Target, the RNA-binding S4 domain-containing protein from the Terrabacteria group: MTDSPRIPPGTTLGQALKLGNVASTGGEAKVLVQSGEVLVNGEVETRRGRRLEAGDVVEVELAGERLEVG

Starting nanobody (VHH), numbered sequentially along the chain: EVQVVESGGGLVQPGGSLRLSCAASGFSSSGYIFLMGWYRQAPGNQHERVAIILSFGSTNYPDSVKGRFTISRDNAKNTGYLQMNSLKSEDTAVYYCAALIFEGYSGKYWGQGTQVTVSS

Predicted complex (target, then binder):
């Protein structure tokens, strides 16, 4: 376990939001992603199943959250 | 029709306090507010997030208001609150509430804004 919300590569976007405590359930992650509020590398991503790669940055501007992969 | 309505703005002296309310209505009984947030914009400036609260109680604040502003929510009333203490002139802005609501379809809803003016 780490003291930061570093997201392992290969994690899906929905899983990353849960690991980062932006969502507590898959359903909440789905709502957040589908609302268009989640950016991956500066672009809106609406597929919560997108697998993340090392170096990716996930941002949720409405919630004020930034998650780094790798 | 889903509505989000802010109230509680006004004129206050530096060092004073205000409490803003954000009431959401018009969504089905099976719906819920996932995220409620407060955002502000002063003339000539960008929108700034000032507080969010999630359905499970998690909160987030920028450094500019941390320690002075507190967001809370009353799920029974579908209402969120922003307690603003130790107000400064730079807090002068229109404050907007936003809610992310799920009721069969996901949706983001904004209020029309409430003016907060901090001036002597």
């Amino acid at each position: 376990m780490t003291d930061s919300p570093r997201i392992p590569p290969g994690t899906t976007l929905g899983q990353a939001l849960k690991l980062g405590n932006v969502a507590s359930t898959g359903g909440e992650a789905k709502v957040l992603v589908q609302s268009g509020e989640v950016l991956v590398n500066g672009e809106v991503e609406t597929r919560r199943g997108r697998r993340l790669e090392a170096g990716d940055v996930v941002e949720v501007e409405l919630a004020g959250e930034r998650l780094e992969v790798g | 029709e889903v509505q989000v309505v802010e109230s509680g703005g006004g004129l206050v002296q530096p060092g004073g306090s205000l409490r803003l309310s954000c009431a959401a209505s018009g969504f089905s009984s099976s719906g819920y507010i996932f995220l409620m947030g407060w955002y502000r914009q002063a003339p000539g400036n960008q929108h700034e997030r000032v507080a969010i609260i999630l359905s499970f109680g998690s909160t987030n604040y920028p450094d500019s208001v941390k320690g002075r502003f507190t967001i809370s929510r009353d799920n029974a009333k579908n209402t969120g609150y922003l307690q603003m203490n130790s107000l400064k002139s730079e807090d002068t802005a229109v404050y907007y509430c936003a809610a992310l609501i799920f009721e069969g379809y996901s949706g983001k809803y904004w209020g029309q804004g409430t003016q907060v003016t901090v001036s002597s």

All structures and outcomes below are computed predictions that have not been tested by experiment.

## Step 1: I52F

Ile52, in the binder's CDR2, rested against target Ala63. The binder with I52F was predicted to underperform the baseline, here the starting design, by a wide margin. No reliable bound arrangement emerged, so crowding by the larger ring was only a possible explanation.

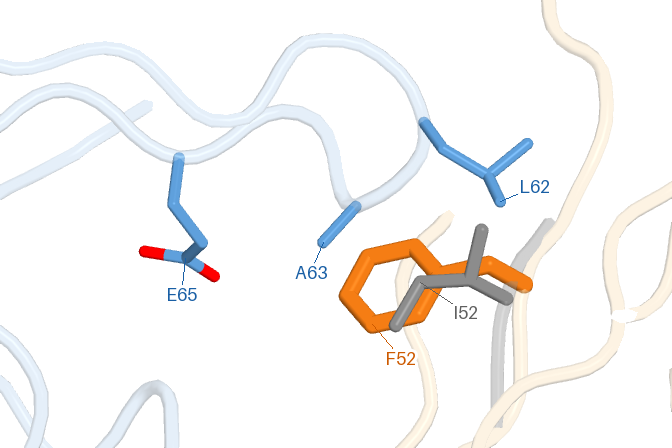
I52F near target Leu62, Ala63 and Glu65, with the old side chain gray, the new one orange and target residues blue. In every panel, a dashed line is a polar contact in that particular model; the description keeps to bonds found in a majority of the models.

## Step 2: F34S

Phe34 in CDR1 lay against the target's helical residues Glu28 and Leu32. The F34S variant was predicted to bind much less strongly than the baseline. It could not be placed on the target with confidence. Serine probably left too little nonpolar surface to cover the helix.

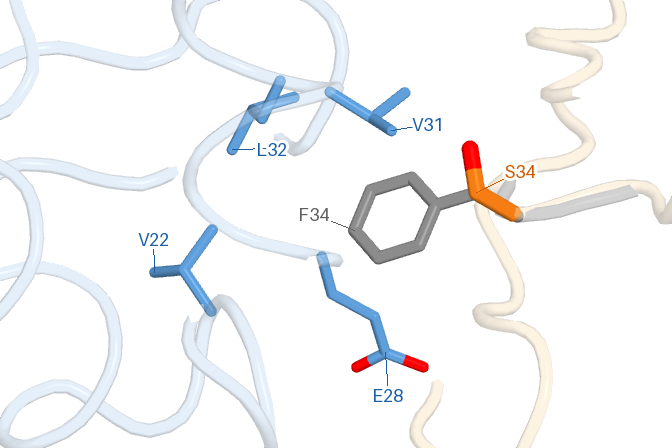
F34S overlaid on the baseline pose, with target Val22, Glu28, Val31 and Leu32.

## Step 3: F34N

F34N put an amide in place of the same ring beside target Glu28 and Leu32. Its computed effect on binding was strongly unfavorable. The bound position was again uncertain, and a somewhat larger polar group seemed no substitute for the ring.

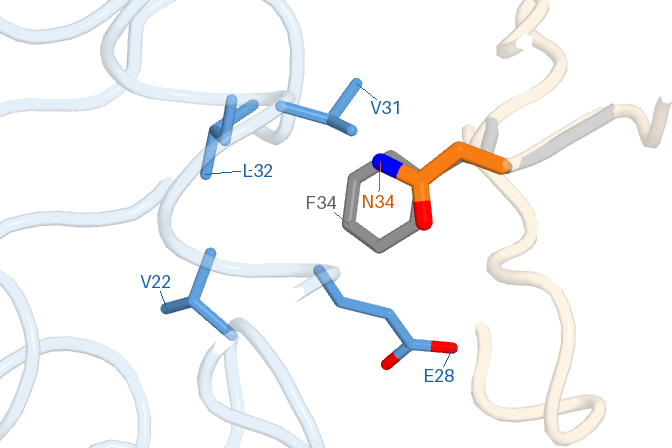
F34N overlaid on the baseline pose, near target Val22, Glu28, Val31 and Leu32.

## Step 4: L54F

Leu54 in CDR2 touched Val22 in a target loop. The binder with L54F was predicted to outbind the baseline, and the edit was carried forward. Phe54 kept Val22 and also reached target Ala63. Binder Ala98 met target Leu62, while binder Ser55 lost its hydrogen bond to target Glu28. The ring probably helped by bridging separate nonpolar patches.

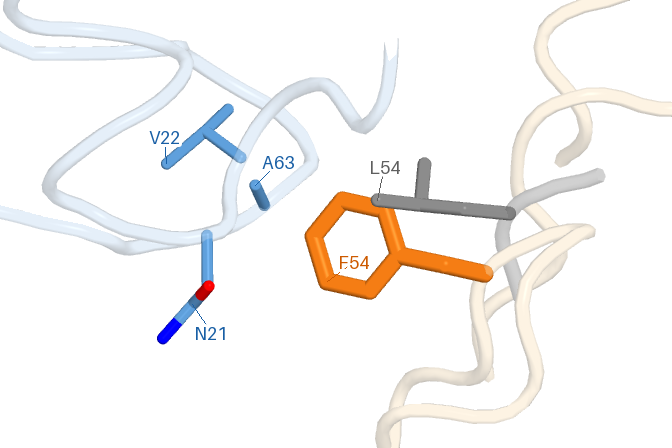
L54F with target Asn21, Val22 and Ala63.

## Step 5: F56N

Phe56 in CDR2 covered the target loop at Val22, Ala23 and Ser24. As modelled, the F56N variant bound far less strongly than the baseline. Its placement was too uncertain to assign contacts, but the loop may have needed a broad ring against it.

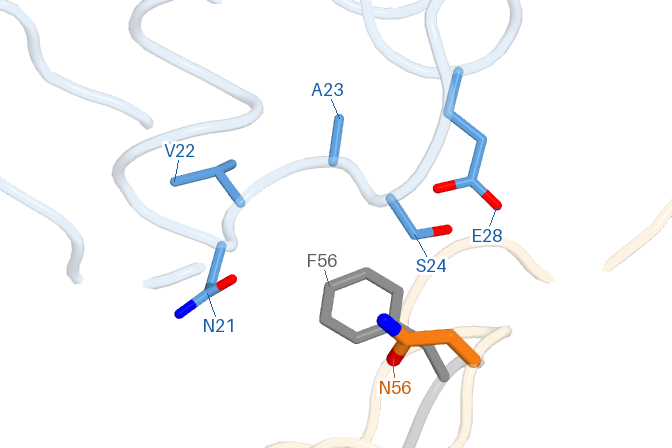
F56N with target Asn21 through Ser24 and Glu28.

## Step 6: F56Y

F56Y added a hydroxyl to the ring lying over target Val22, Ala23 and Ser24. The predicted effect on binding was unfavorable. Tyr56 hydrogen-bonded to the target backbone at Asn21 and Val22 but stayed packed only against Ser24, and binder Phe54 lost Val22. The new bonds apparently did not repay the lost packing.

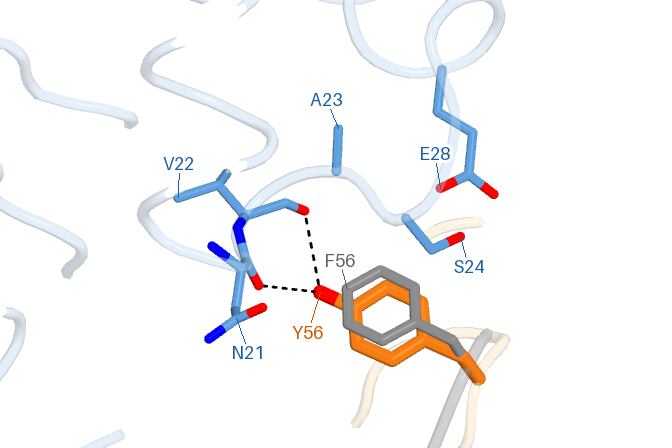
F56Y beside target Asn21 through Ser24 and Glu28.

## Step 7: F102V

Phe102 in CDR3 spanned Glu28, Val31 and Leu32 on the target helix. The binder with F102V fell far short of the baseline in predicted binding. Val102 retained only Val31. Binder Lys108 gained contact with target Glu37, but binder Ala98 left target Leu62 and binder Ser106 lost its backbone hydrogen bond to target Ser35. Valine was probably too short to span the helix face.

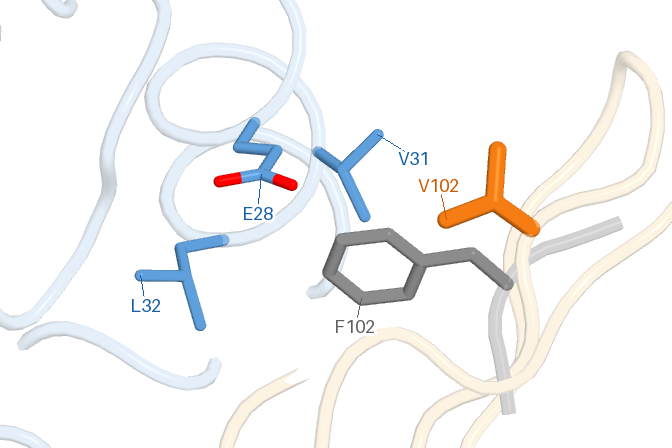
F102V with target Glu28, Val31 and Leu32.

## Step 8: S106G

Ser106 in CDR3 hydrogen-bonded to target Glu37 and, through its backbone, to target Ser35. The S106G variant was predicted to bind more strongly than the baseline and replaced it, giving L54F+S106G.

Gly106 only grazed target Val31 and Ser35. Binder Asn60 gained a hydrogen bond to the target's Ala63 backbone and binder Lys108 settled against Glu37, while binder Ala98 and Leu100 left target Leu62. Glycine's flexibility may have let the binder seat differently, though the contacts alone did not explain the gain.

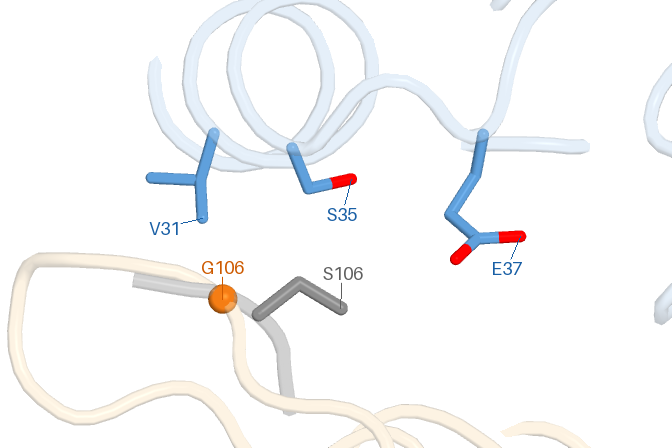
S106G with target Val31, Ser35 and Glu37.

## Step 9: I52F

Binder Ile52 still touched target Ala63 when I52F was evaluated on the new baseline. The prediction for binding was strongly unfavorable. Phe52 reached target Leu62 as well as Ala63, but binder Asn60 lost its hydrogen bond to Ala63 and binder Trp110 came away from Leu62. The ring seemed to make room at its neighbors' expense.

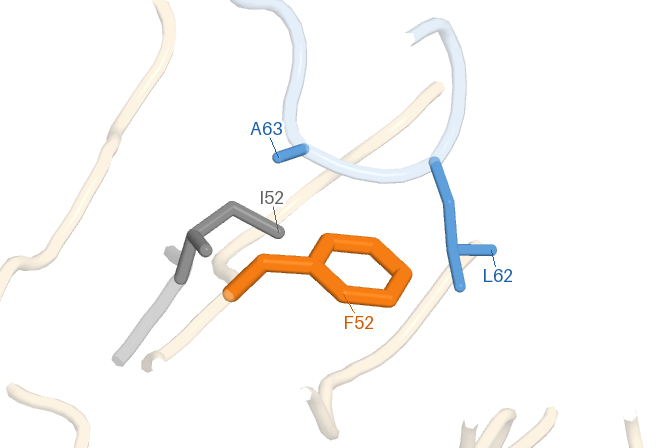
I52F with target Leu62 and Ala63.

## Step 10: F34H

F34H exchanged the binder's phenyl ring at target Glu28 and Leu32 for a smaller, polar imidazole. This binder was predicted to underperform the baseline severely. His34 kept Glu28 and hydrogen-bonded to the target's Val22 backbone, but lost Leu32. Binder Lys108 gained a salt bridge to target Glu61, while binder Asn60 lost its bond to target Ala63. Nonpolar contact with Leu32 probably mattered more than the added polar interactions.

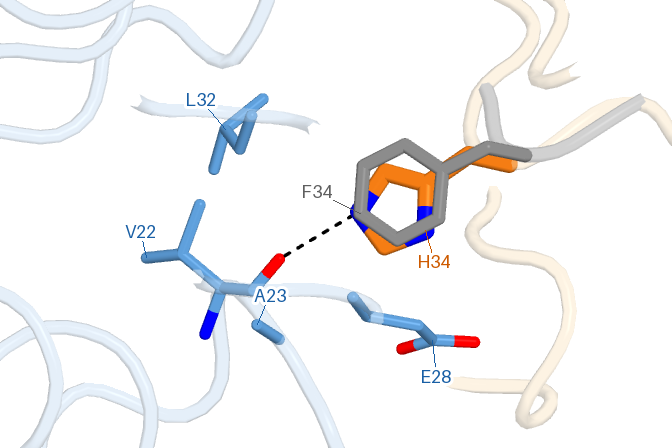
F34H with target Val22, Ala23, Glu28 and Leu32.

## Step 11: I52T

I52T replaced the binder's isoleucine against target Ala63 with a smaller, similarly branched residue. The variant was computed to bind more strongly, and the baseline became I52T+L54F+S106G.

Thr52 stayed against Ala63 and added a hydrogen bond to its backbone. Binder Phe54 reached target Glu65, and binder Asn60 bonded to the target's Gly64 backbone. Threonine likely suited a tight site where the target's main chain offered a polar partner.

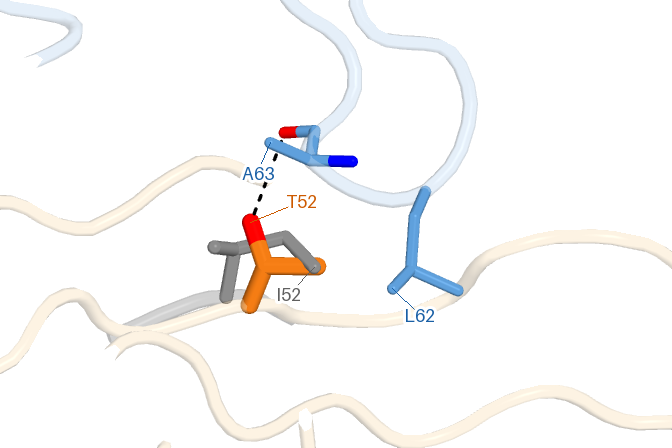
I52T with target Leu62 and Ala63.

## Step 12: F56E

Binder Phe56 now lay along the target loop from Asn21 to Ser24. F56E was evaluated for binding, and the computed call was strongly unfavorable. Glu56 merely brushed Asn21 and Ser24, and binder Phe102 lost target Glu28 and Leu32. A carboxylate, which is costly to remove from water, was probably a poor cover for this loop.

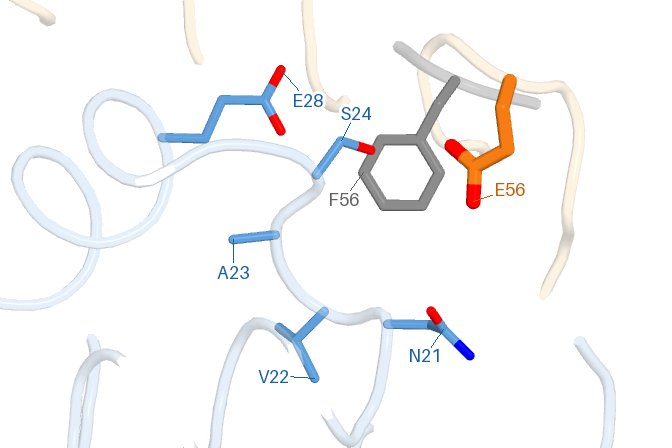
F56E with target Asn21 through Ser24 and Glu28.

## Step 13: F56G

F56G removed the binder side chain covering target Asn21 through Ser24. The resulting binder trailed the baseline by a large margin in predicted binding. Gly56 made no lasting contact with the target, suggesting that losing the ring was costly even without an added charge.

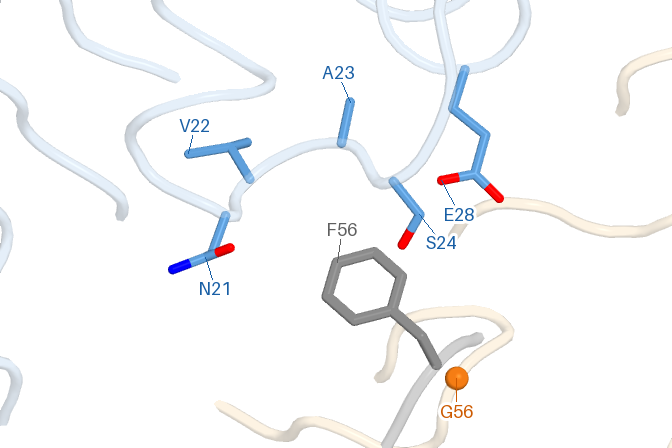
F56G near target Asn21 through Ser24 and Glu28.

## Step 14: F102M

Binder Phe102 sat on target Glu28, Val31 and Leu32. The F102M variant was predicted to bind less strongly than the baseline. Met102 touched target Gly27, Glu28 and Val31 but missed Leu32, and binder Asn60 lost its bond to target Gly64. The flexible chain seemed to replace only part of the ring's packing.

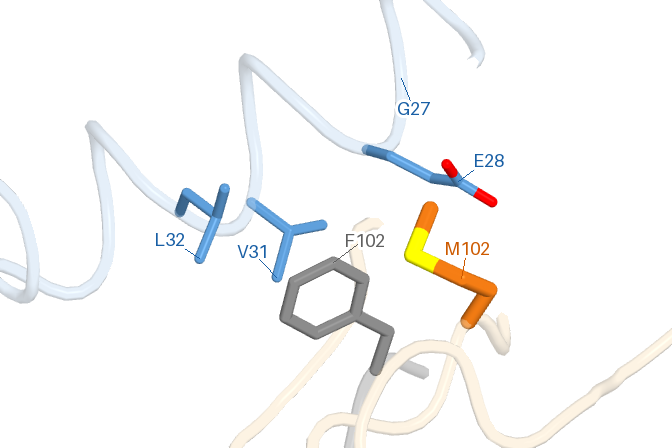
F102M with target Gly27, Glu28, Val31 and Leu32.

## Step 15: F102I

F102I substituted a branched aliphatic group for the ring on target Glu28, Val31 and Leu32. Its modelled effect on binding was unfavorable. Ile102 held Glu28 and Val31 without Leu32, and binder Phe56 lost target Val22. Keeping Glu28 may explain why isoleucine, like methionine, cost less than valine had on an earlier baseline.

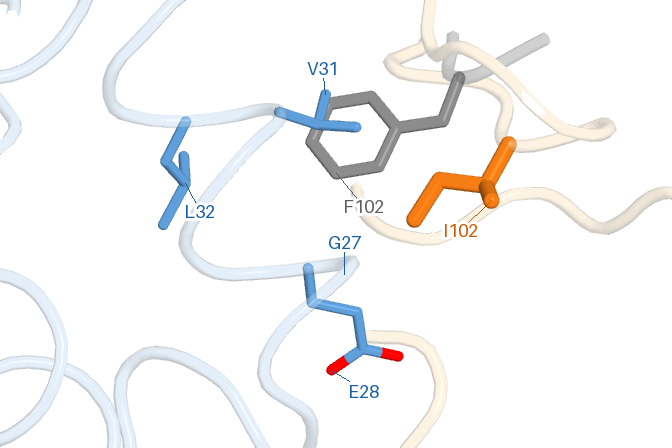
F102I beside target Gly27, Glu28, Val31 and Leu32.

## Step 16: S55R

Ser55 in CDR2 made only glancing contact with target Glu28. The binder with S55R was predicted to underperform the baseline greatly. Arg55 formed a salt bridge with Glu28, but binder Tyr32 lost its packing there and binder Phe56 lost target Asn21 and Val22. The long side chain probably disturbed contacts worth more than the charge pair.

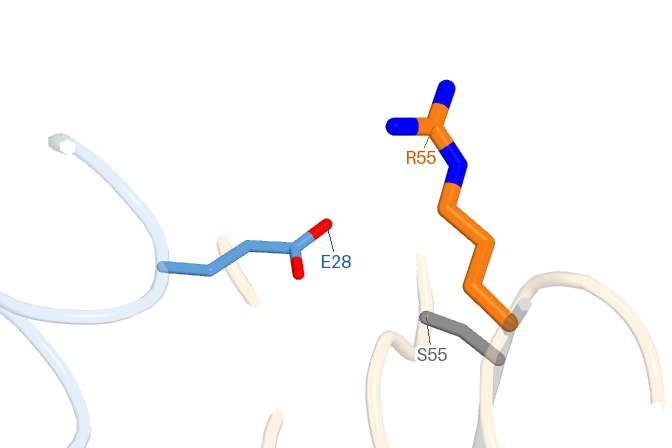
S55R with target Glu28.

## Step 17: L35I

Leu35 in CDR1 nestled against target Leu62 and Ala63. The L35I variant bound far less strongly than the baseline in the prediction. Ile35 only skimmed those residues and target Leu32, while binder Phe102 lost target Glu28 and Leu32. Since the side chains are equal in size, branching nearer the backbone likely spoiled the fit.

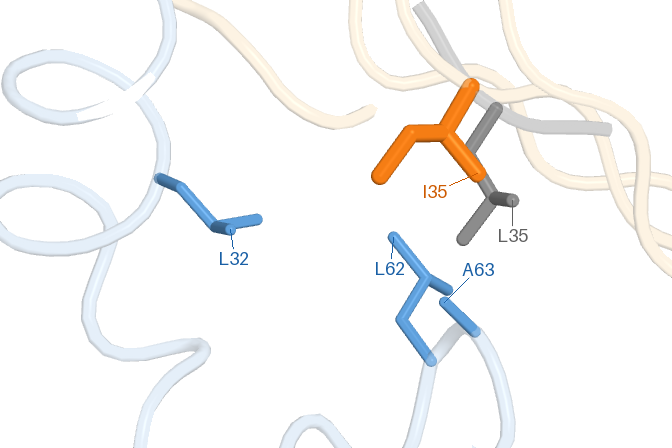
L35I with target Leu32, Leu62 and Ala63.

## Step 18: F56D

F56D placed a short acidic group where the binder's ring met target Asn21 through Ser24. The predicted effect on binding was strongly unfavorable. Asp56 found no stable partner on the target, binder Thr52 lost its hydrogen bond to target Ala63, and binder Phe102 left target Glu28. Removing the ring appeared to unsettle other parts of the interface too.

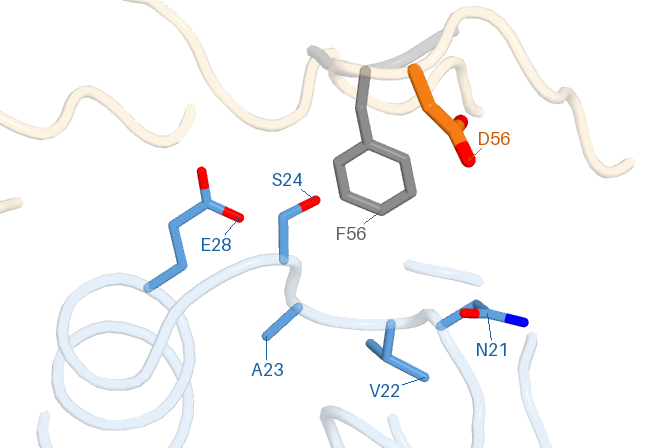
F56D with target Asn21 through Ser24 and Glu28.

## Step 19: F34M

F34M swapped the binder's ring at target Glu28 and Leu32 for a flexible nonpolar chain. This binder fell far below the baseline in computed binding. Met34 touched target Glu28 and Val31 but not Leu32, and binder Phe56 came off target Asn21, Val22 and Ala23. Hydrophobicity alone seemed insufficient without the ring's shape.

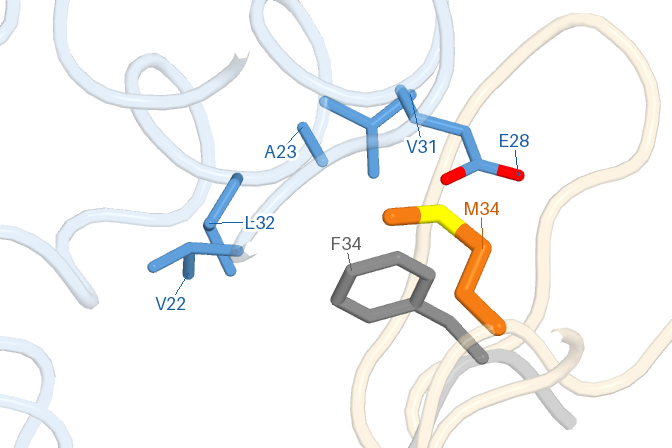
F34M with target Val22, Ala23, Glu28, Val31 and Leu32.

## Final design

The best design was I52T+L54F+S106G. It was predicted to bind far better than the start, with a confidently modelled interface.

Final sequence: EVQVVESGGGLVQPGGSLRLSCAASGFSSSGYIFLMGWYRQAPGNQHERVATIFSFGSTNYPDSVKGRFTISRDNAKNTGYLQMNSLKSEDTAVYYCAALIFEGYGGKYWGQGTQVTVSS

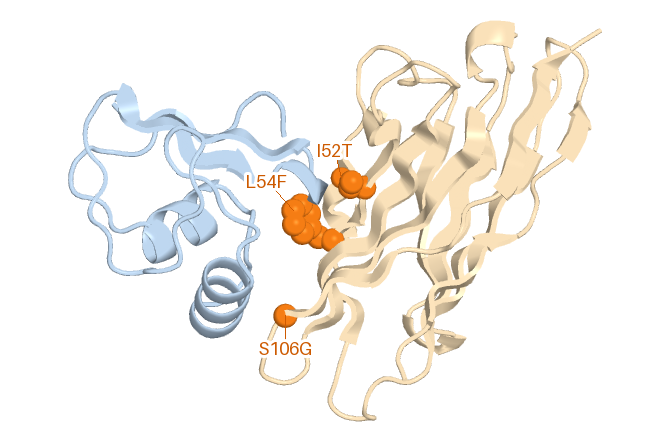
The whole final complex, with the target pale blue, the binder pale orange and the side chains changed by I52T+L54F+S106G as orange spheres.

## What the predictions favored

The predictions favored a binder with phenylalanines spread over the target's helix and loop: Phe34 and Phe102 on target Glu28 and Leu32, Phe56 along target Asn21 through Ser24, and Phe54 bridging target Val22 and Ala63. Every replacement tried at binder positions 34, 56 and 102 lowered predicted binding, with tyrosine at 56 and methionine or isoleucine at 102 costing least.

Around target Leu62 through Gly64, they favored a close fit and hydrogen bonds to the backbone. That meant leucine at binder position 35 and a small, polar threonine at 52. Binder Tyr39 and Asn60 also bonded to this backbone, and binder Lys108 paired with target Glu37, though none of these was varied. At binder position 106, glycine was preferred to serine.

The predictions argued against a bulky ring at binder position 52, isoleucine at 35, arginine at 55, and small or charged residues in place of the interface rings. New hydrogen bonds and salt bridges were favored only where the aromatic packing around them survived.